# A nanobody against a Salmonella DUF2195 protein

A phenylalanine sits in a loop of the target, just after a short run of glycines and cysteines, offering a broad nonpolar ring beside a stretch with little side-chain bulk. The target is a DUF2195 family protein from Salmonella enterica, and the binder is a nanobody. All structures and binding changes described here are computed predictions, not experimental observations.

Target sequence: MDNPLAECVDIHPVHRQEMDNLTILKTTVTLKKSTGECGCFSTLINYTSLLAQDVEGYGRGSAYSLQEGNISLAKMQGRYPFSFVLSVDNQSVRDQKLALMIRCTPPL

Starting nanobody: QVQLQESGGGLVQAGGSLRLSCVASGRISSSDQMVWFRQAPGKERKFVAAIFGSRTLYAESVKGRFTISRDNAKNTVHLQMNSLKPEDTAVYYCHSWNFRSWSDYWGKGTQVTVSS

The predicted pose of the binder on its target:
Amino acid sequence: MDNPLAECVDIHPVHRQEMDNLTILKTTVTLKKSTGECGCFSTLINYTSLLAQDVEGYGRGSAYSLQEGNISLAKMQGRYPFSFVLSVDNQSVRDQKLALMIRCTPPL
Amino acid sequence: QVQLQESGGGLVQAGGSLRLSCVASGRISSSDQMVWFRQAPGKERKFVAAIFGSRTLYAESVKGRFTISRDNAKNTVHLQMNSLKPEDTAVYYCHSWNFRSWSDYWGKGTQVTVSS
């Protein structure tokens, strides 16, 4: 079954870039509907980066995230460039495939 | 692991009411988000209503007609559907999301058909 956020938010990767010690994914984010129309109680979206090989084990205690954070979509209308920090230690993820996962941020 | 089972669907005339239930077979708490979605044939799945703790959220198309509630003692979430319209015809799915993990669970759905 599809992730509920797919109705509201598209994240299109453009370019992976190393910058100092960081691995950054430049993207285009499209907000198709407000997050409230996809069941989020806020405009904050949680993102989680991980090695692509770890996606199936994440959340089941067998894999770890590289970075987690929240972004606000309140100001994003239409297509908006946004850069995600996928790693703060680019040497540890050298030439490995990375995944970016998103979900609703729990309300306060 | 949580298993979700919907019930209460059926055929009803426009203007009528139905009450859907979603029973969880595993541990869910008021800290889990519970959501109803619906999917009409050939269309994308659409959000209907959500509950998290005491907070509720509704799709604009159902505000004032549908009410989501939960009974934590029975591990059950309800969707009271009033003033039903033919455009409410869909398979209704219950969904739970645990914010401490990436795990989410879907029920198998219950058919709601609203005739004119």

Numbering is sequential along each chain and follows no antibody scheme. At the start, binder Q33 in CDR1 and A50, F52, R55 and L57 in CDR2 surround that phenylalanine, target F41. In CDR3, W97 lies against target R103, F99 against target C104 and P106, and W102 against target Y58. Each candidate is made from, and compared with, the best design so far, called the template.

## I51L/W97E

Predicted affinity decreases sharply with I51L/W97E. In the template, binder I51 only grazes target F41, while W97 rests on target R103. Glutamate could in principle pair with that arginine, but the candidate has no reliable pose, so the new contacts are unknown.

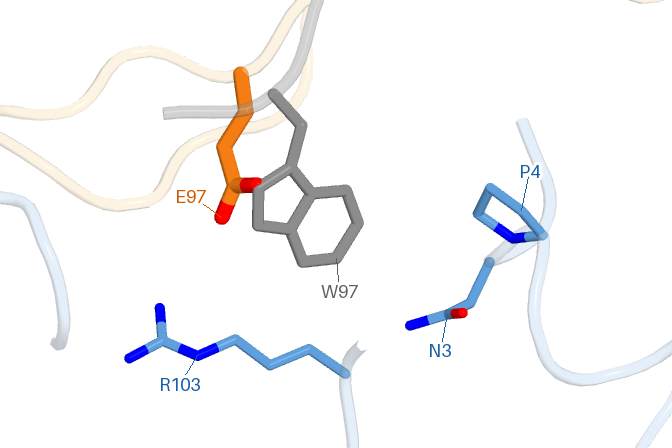
W97E laid onto the template's pose near target N3, P4 and R103, with the old side chain gray, the new one orange and target residues blue. Throughout, dashed lines are the polar contacts of just the one model drawn; the text follows the consensus of the predictions, so the two can differ.

## A50G/L57V

A50G/L57V leaves computed binding about level, and the template stays. The nanobody sits differently, however: G50 loses alanine's contact with target F41, and V57 meets target V85 and V88 instead of G39, C40 and F41. The larger original side chains may help specify where the binder docks.

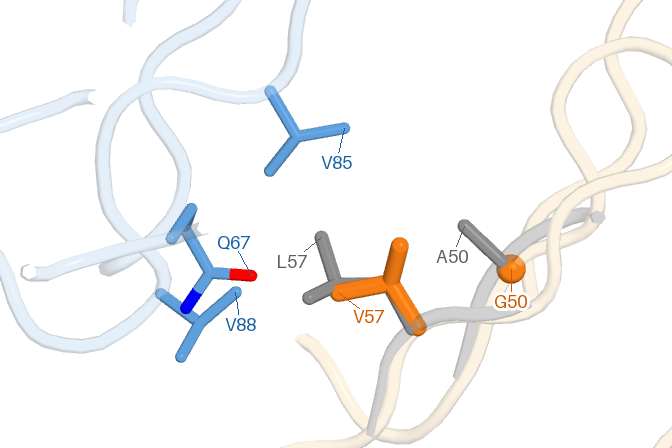
L57V and A50G near target Q67, V85 and V88, with the old binder laid onto the new pose.

## I51F/T56I/F99L

The combination I51F/T56I/F99L is computed to be highly unfavorable. Binder I51 and T56 hardly reach target F41, whereas F99 covers target C104 and P106. Leucine lacks the flat face that suits a proline ring, a possible cause, though no dependable pose emerges to check it.

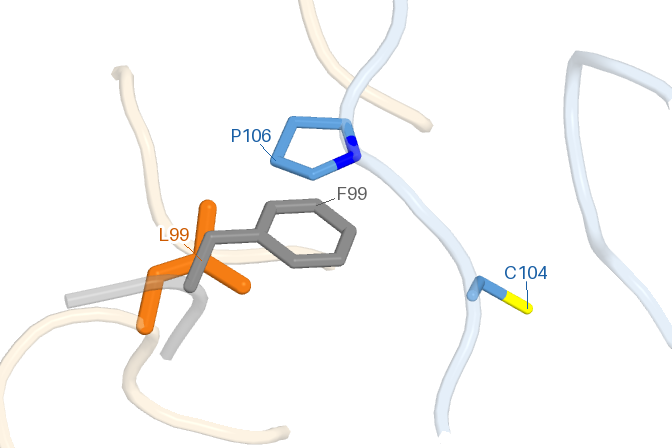
F99L overlaid on the template's pose, beside target C104 and P106.

## I51F/T56L/S101L

With I51F/T56L/S101L, computed binding goes far down. The replaced residues are marginal contacts, I51 and T56 with target F41 and S101 with target G59, so the interface does not explain why the pose becomes uncertain. All three candidates that alter I51 fare badly, which may reflect a role in supporting CDR2.

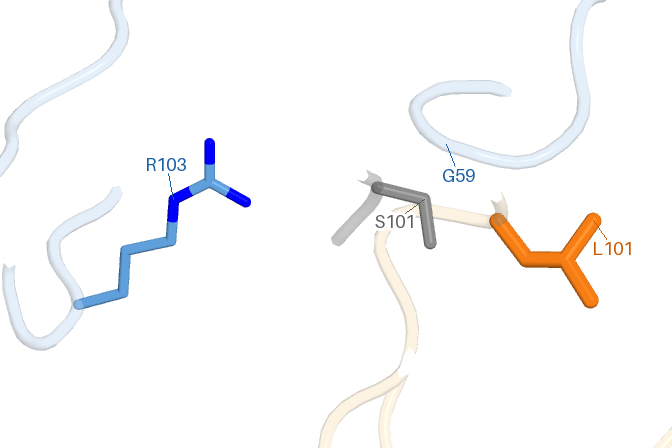
S101L overlaid on the template's pose, near target G59 and R103.

## Q33Y/H95W/F99M

Q33Y/H95W/F99M is predicted to weaken binding greatly. Binder Q33 ordinarily hydrogen-bonds to the backbone of target G39 and leans on F41, while binder H95 has no stable partner. Enlarging both and removing the ring at 99 leaves no trustworthy pose, and any of the three mutations could be responsible.

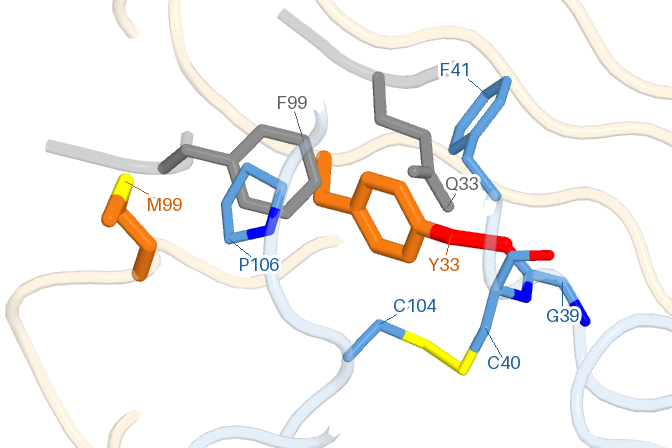
Q33Y and F99M with target G39, C40, F41, C104 and P106.

## F52G/F99Y

A large decrease in predicted affinity follows F52G/F99Y. Glycine deletes the binder ring that lies against target F41 and P107, whereas tyrosine only adds a hydroxyl to the ring facing target C104 and P106. The deletion seems the likelier reason that the candidate cannot be placed with confidence.

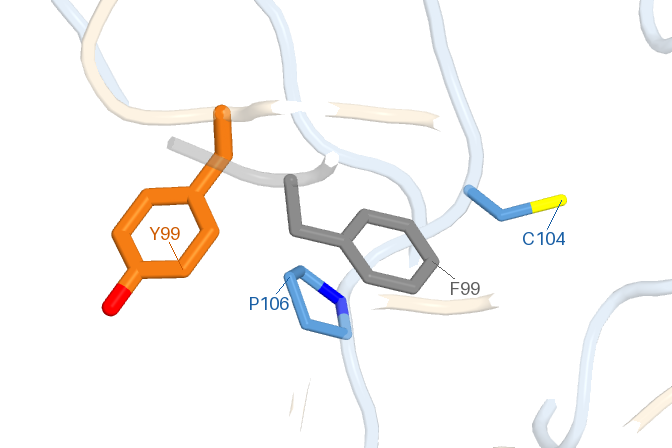
F99Y beside target C104 and P106.

## F52L/L57I

The pair F52L/L57I is predicted to be very harmful. Both original residues touch target F41, and L57 also lines target G39 and C40. The replacements remain hydrophobic, yet no convincing pose results, suggesting that this patch depends on shape, such as a flat ring or the position of a branch.

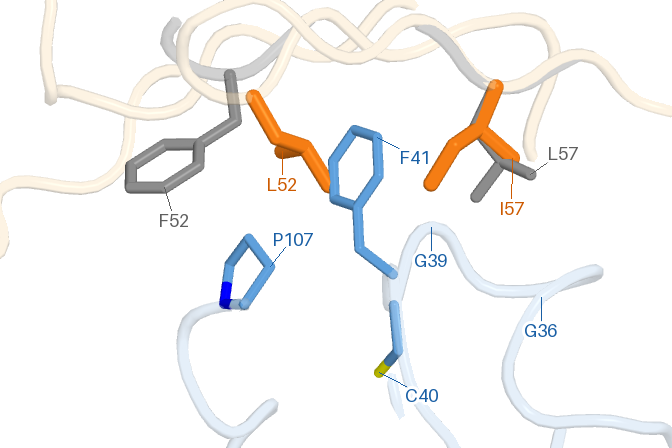
L57I and F52L laid onto the template's pose, with target G36, G39, C40, F41 and P107.

## H95F/F99Y

H95F/F99Y is predicted to strengthen binding and becomes the template. Where histidine had no lasting contact, binder F95 meets target P4, a good nonpolar match for a phenyl ring. Y99 stays on target C104 and P106. Elsewhere, binder W97 gains contact with target P4 and C104, and framework R45 forms a salt bridge with target D2.

The gain plausibly comes from engaging the target's N-terminus, although neither mutation is tested alone. Tolerance of Y99 here also points to F52G as the earlier problem.

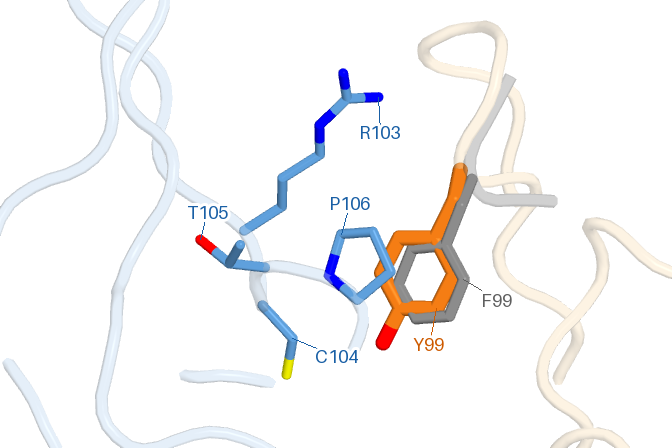
F99Y with target R103, C104, T105 and P106.

## W97Q/W102H

Predicted affinity increases with W97Q/W102H, and both mutations are carried forward. Binder Q97 gives up tryptophan's contact with target P4, lies along target R103 and hydrogen-bonds to the backbone of C104. Binder H102 leaves target R103, keeps Y58 and adds a hydrogen bond to E68.

Their neighbors join in: binder N98 makes a backbone hydrogen bond to target R103, binder D104 forms a salt bridge with the same arginine, and Y99 reaches target T105. Smaller polar side chains probably let CDR3 settle against a surface rich in charges and backbone groups.

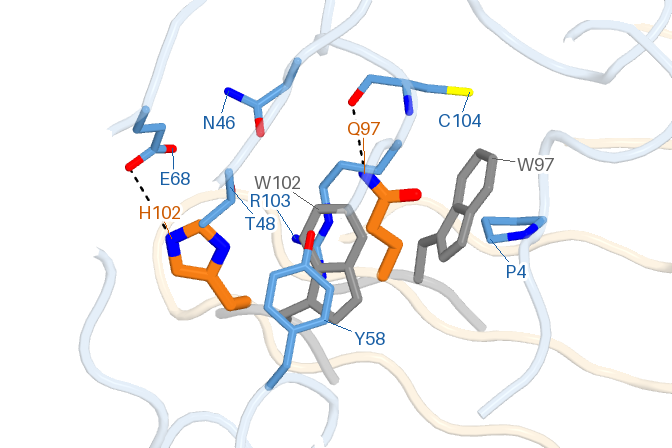
W102H and W97Q among target P4, Y58, E68, R103 and C104.

## T56I/Y105K

T56I/Y105K is predicted to be harmless but brings no clear gain, so it is not kept. Binder I56 skims target F41 just as threonine does. K105 turns a glancing contact with target G59 into a hydrogen bond to its backbone, while the backbone bond to target R103 passes from binder N98 to H102. A peripheral hydrogen bond may be worth little because water competes for it.

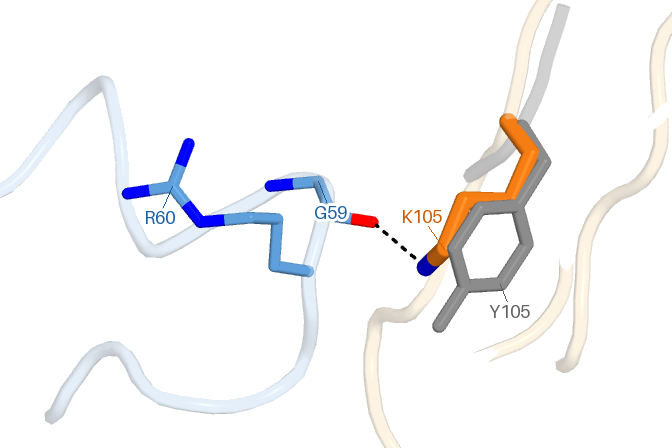
Y105K near target G59 and R60.

## F52L/Y99D/D104N

Computed binding drops steeply for F52L/Y99D/D104N, and the pose becomes unreliable. In the template, F52 covers target F41, P106 and P107, Y99 spans target R103 through P106, and D104 pairs with target R103. The candidate removes both rings and neutralizes that aspartate, so several losses may add together.

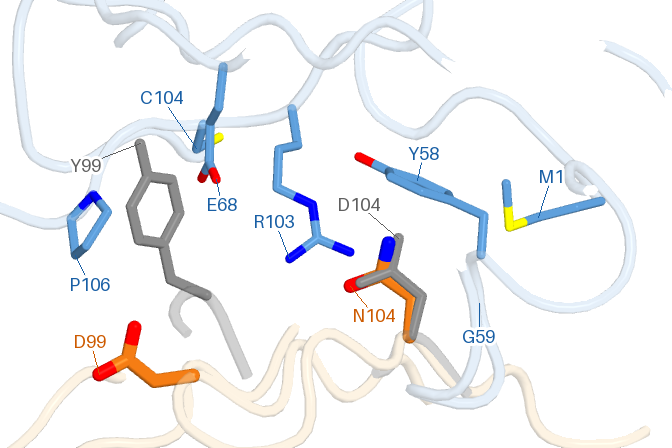
D104N and Y99D overlaid on the template's pose, near target G59, E68, R103, C104 and P106.

## F52N/D104H/Y105R

F52N/D104H/Y105R is computed to be strongly unfavorable. Binder N52 still touches target F41 and P107 but no longer P106. H104 rests on target R103 without aspartate's salt bridge or its backbone bond to target G59, which R105 merely brushes. Binder S103 gains contact with G59, and R45 loses a hydrogen bond to the backbone of target N3. Staying in contact seems a poor substitute for matching chemistry.

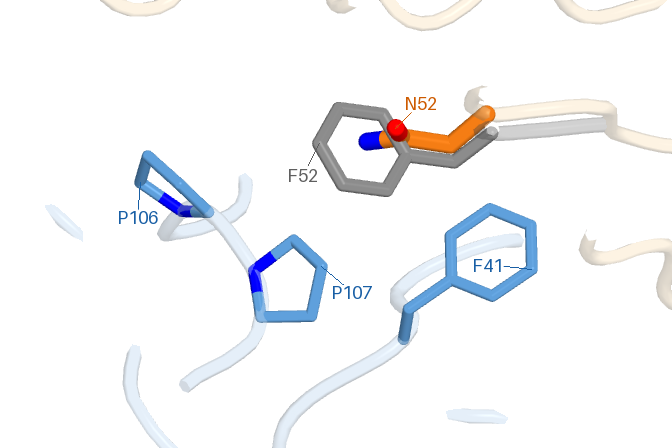
F52N with target F41, P106 and P107.

## H102W/D104H

Predicted affinity decreases with H102W/D104H. Binder W102 lies against target N46 and Y58 but forfeits the hydrogen bond to E68. H104 keeps the backbone bond to target G59 and touches target Y58 and M101, yet offers R103 a hydrogen bond in place of a salt bridge. Binder F95 also slips off target P4. The added packing apparently fails to repay these losses.

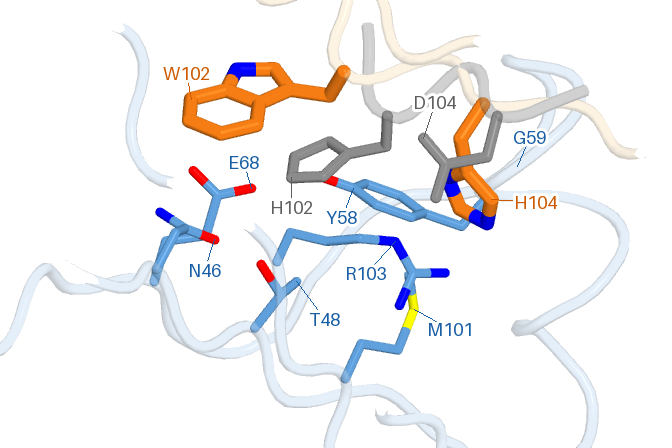
H102W and D104H among target N46, Y58, G59, E68, M101 and R103.

## F52Y/Y99F/R100Y

Computed binding goes up with F52Y/Y99F/R100Y, making it the new template. Binder Y52 preserves the contacts with target F41, P106 and P107. F99 holds target C104, T105 and P106 while releasing N46 and R103, and Y100 lightly touches P106 where arginine had no steady partner. Aromatic rings suit this proline-rich tail, but such modest contact changes do not clearly explain the gain.

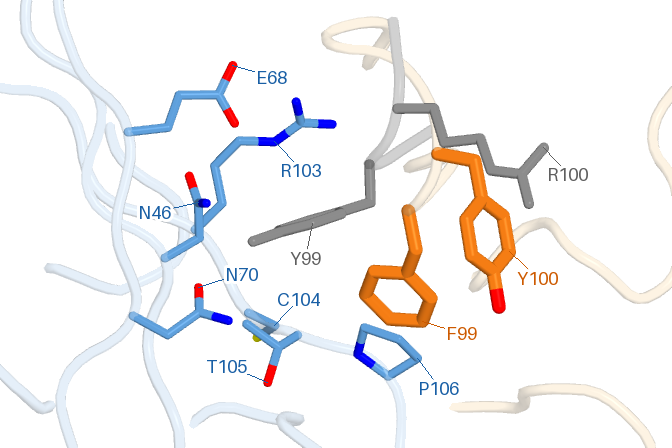
Y99F and R100Y near target N46, R103, C104, T105 and P106.

## Y52F/L57I/F99V

Y52F/L57I/F99V is predicted to weaken binding severely, with no credible pose. Phenylalanine at 52 serves in earlier templates, so suspicion falls on the other mutations. Isoleucine branches nearer the backbone and may fit target G36, G39 and F41 poorly, while valine offers far less surface to target C104 through P106.

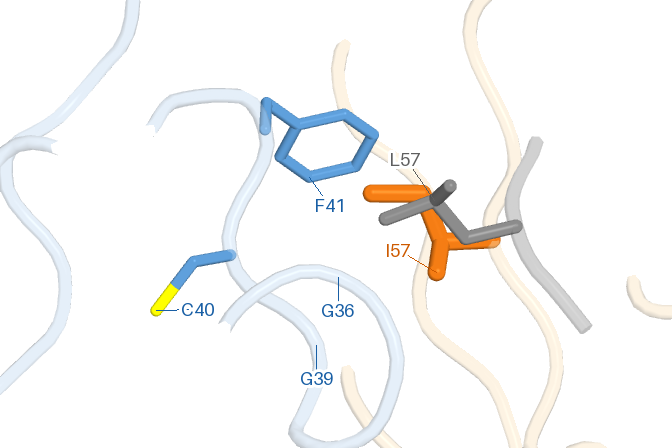
L57I beside target G36, G39, C40 and F41.

## A50W/D104V

For A50W/D104V, predicted affinity falls a long way and the docking is uncertain. Binder A50 already reaches target F41 with just a methyl group, so tryptophan may crowd the site. Valine at 104, meanwhile, cannot form a salt bridge with target R103.

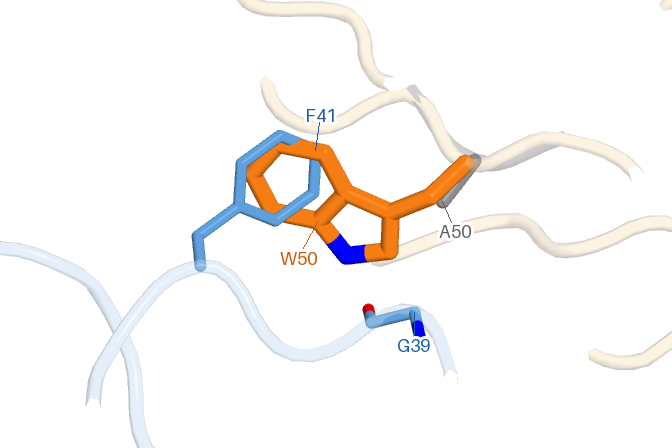
A50W laid onto the template's pose, next to target G39 and F41.

## L57F/F95A

L57F/F95A is computed to be very unfavorable and yields no secure pose. A rigid ring at binder position 57 may be too bulky for the target loop from G36 to F41, and alanine at 95 removes the ring that meets target P4. The two effects cannot be separated.

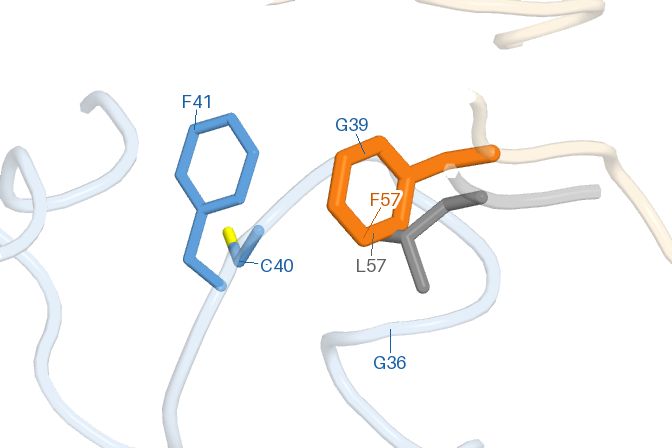
L57F with target G36, G39, C40 and F41.

## F95W/D104E

Computed binding goes down heavily with F95W/D104E, and no well-defined pose remains. Each mutation keeps the chemical class but adds size, one opposite target P4 and the other opposite target G59 and R103. At least one of these sites probably has little room to spare.

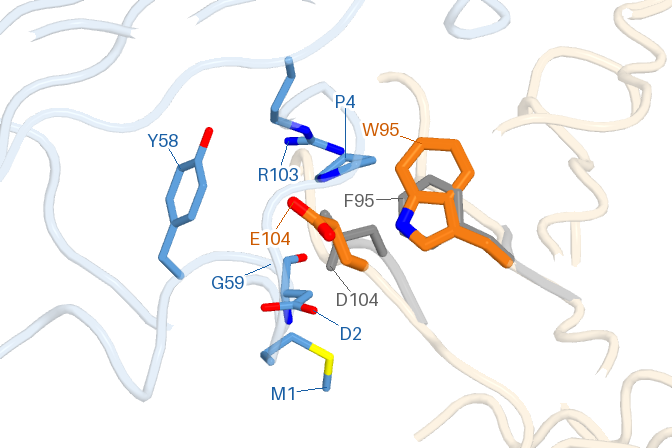
D104E and F95W overlaid on the template's pose, near target M1, P4, G59 and R103.

## The final design

The best design is the F52Y/Y99F/R100Y candidate. It differs from the start by F52Y/H95F/W97Q/R100Y/W102H, with position 99 back at phenylalanine. Its predicted binding is far stronger than the starting nanobody's, and its interface is modelled with moderate confidence.

Final sequence: QVQLQESGGGLVQAGGSLRLSCVASGRISSSDQMVWFRQAPGKERKFVAAIYGSRTLYAESVKGRFTISRDNAKNTVHLQMNSLKPEDTAVYYCFSQNFYSHSDYWGKGTQVTVSS

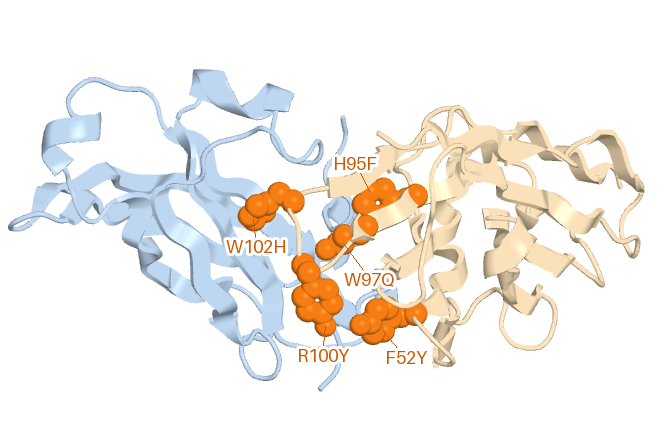
The whole final complex, with the target pale blue, the binder pale orange and side chains that differ from the start as orange spheres.

## What this target wants from a binder

Around target F41 and the nearby P106 and P107, the predictions favor closely fitted packing: phenylalanine or tyrosine at binder positions 52 and 99, leucine at 57 and a small residue at 50, with Q33 bonding to the loop's backbone. At the target's N-terminus, they favor binder F95 against P4, supported by framework F37 and W106 and by the salt bridge from R45 to target D2.

Around target R103, the preference is polar. Binder Q97 bonds to the backbone of target C104, H102 bonds to target E68, and D104 pairs with the arginine itself.

Because the mutations come in groups, these preferences are inferences. With that caution, the predictions argue against removing the rings at binder positions 52 and 99, placing tryptophan at 50 or 95, reshaping I51 or L57, or replacing D104, even with a close chemical relative.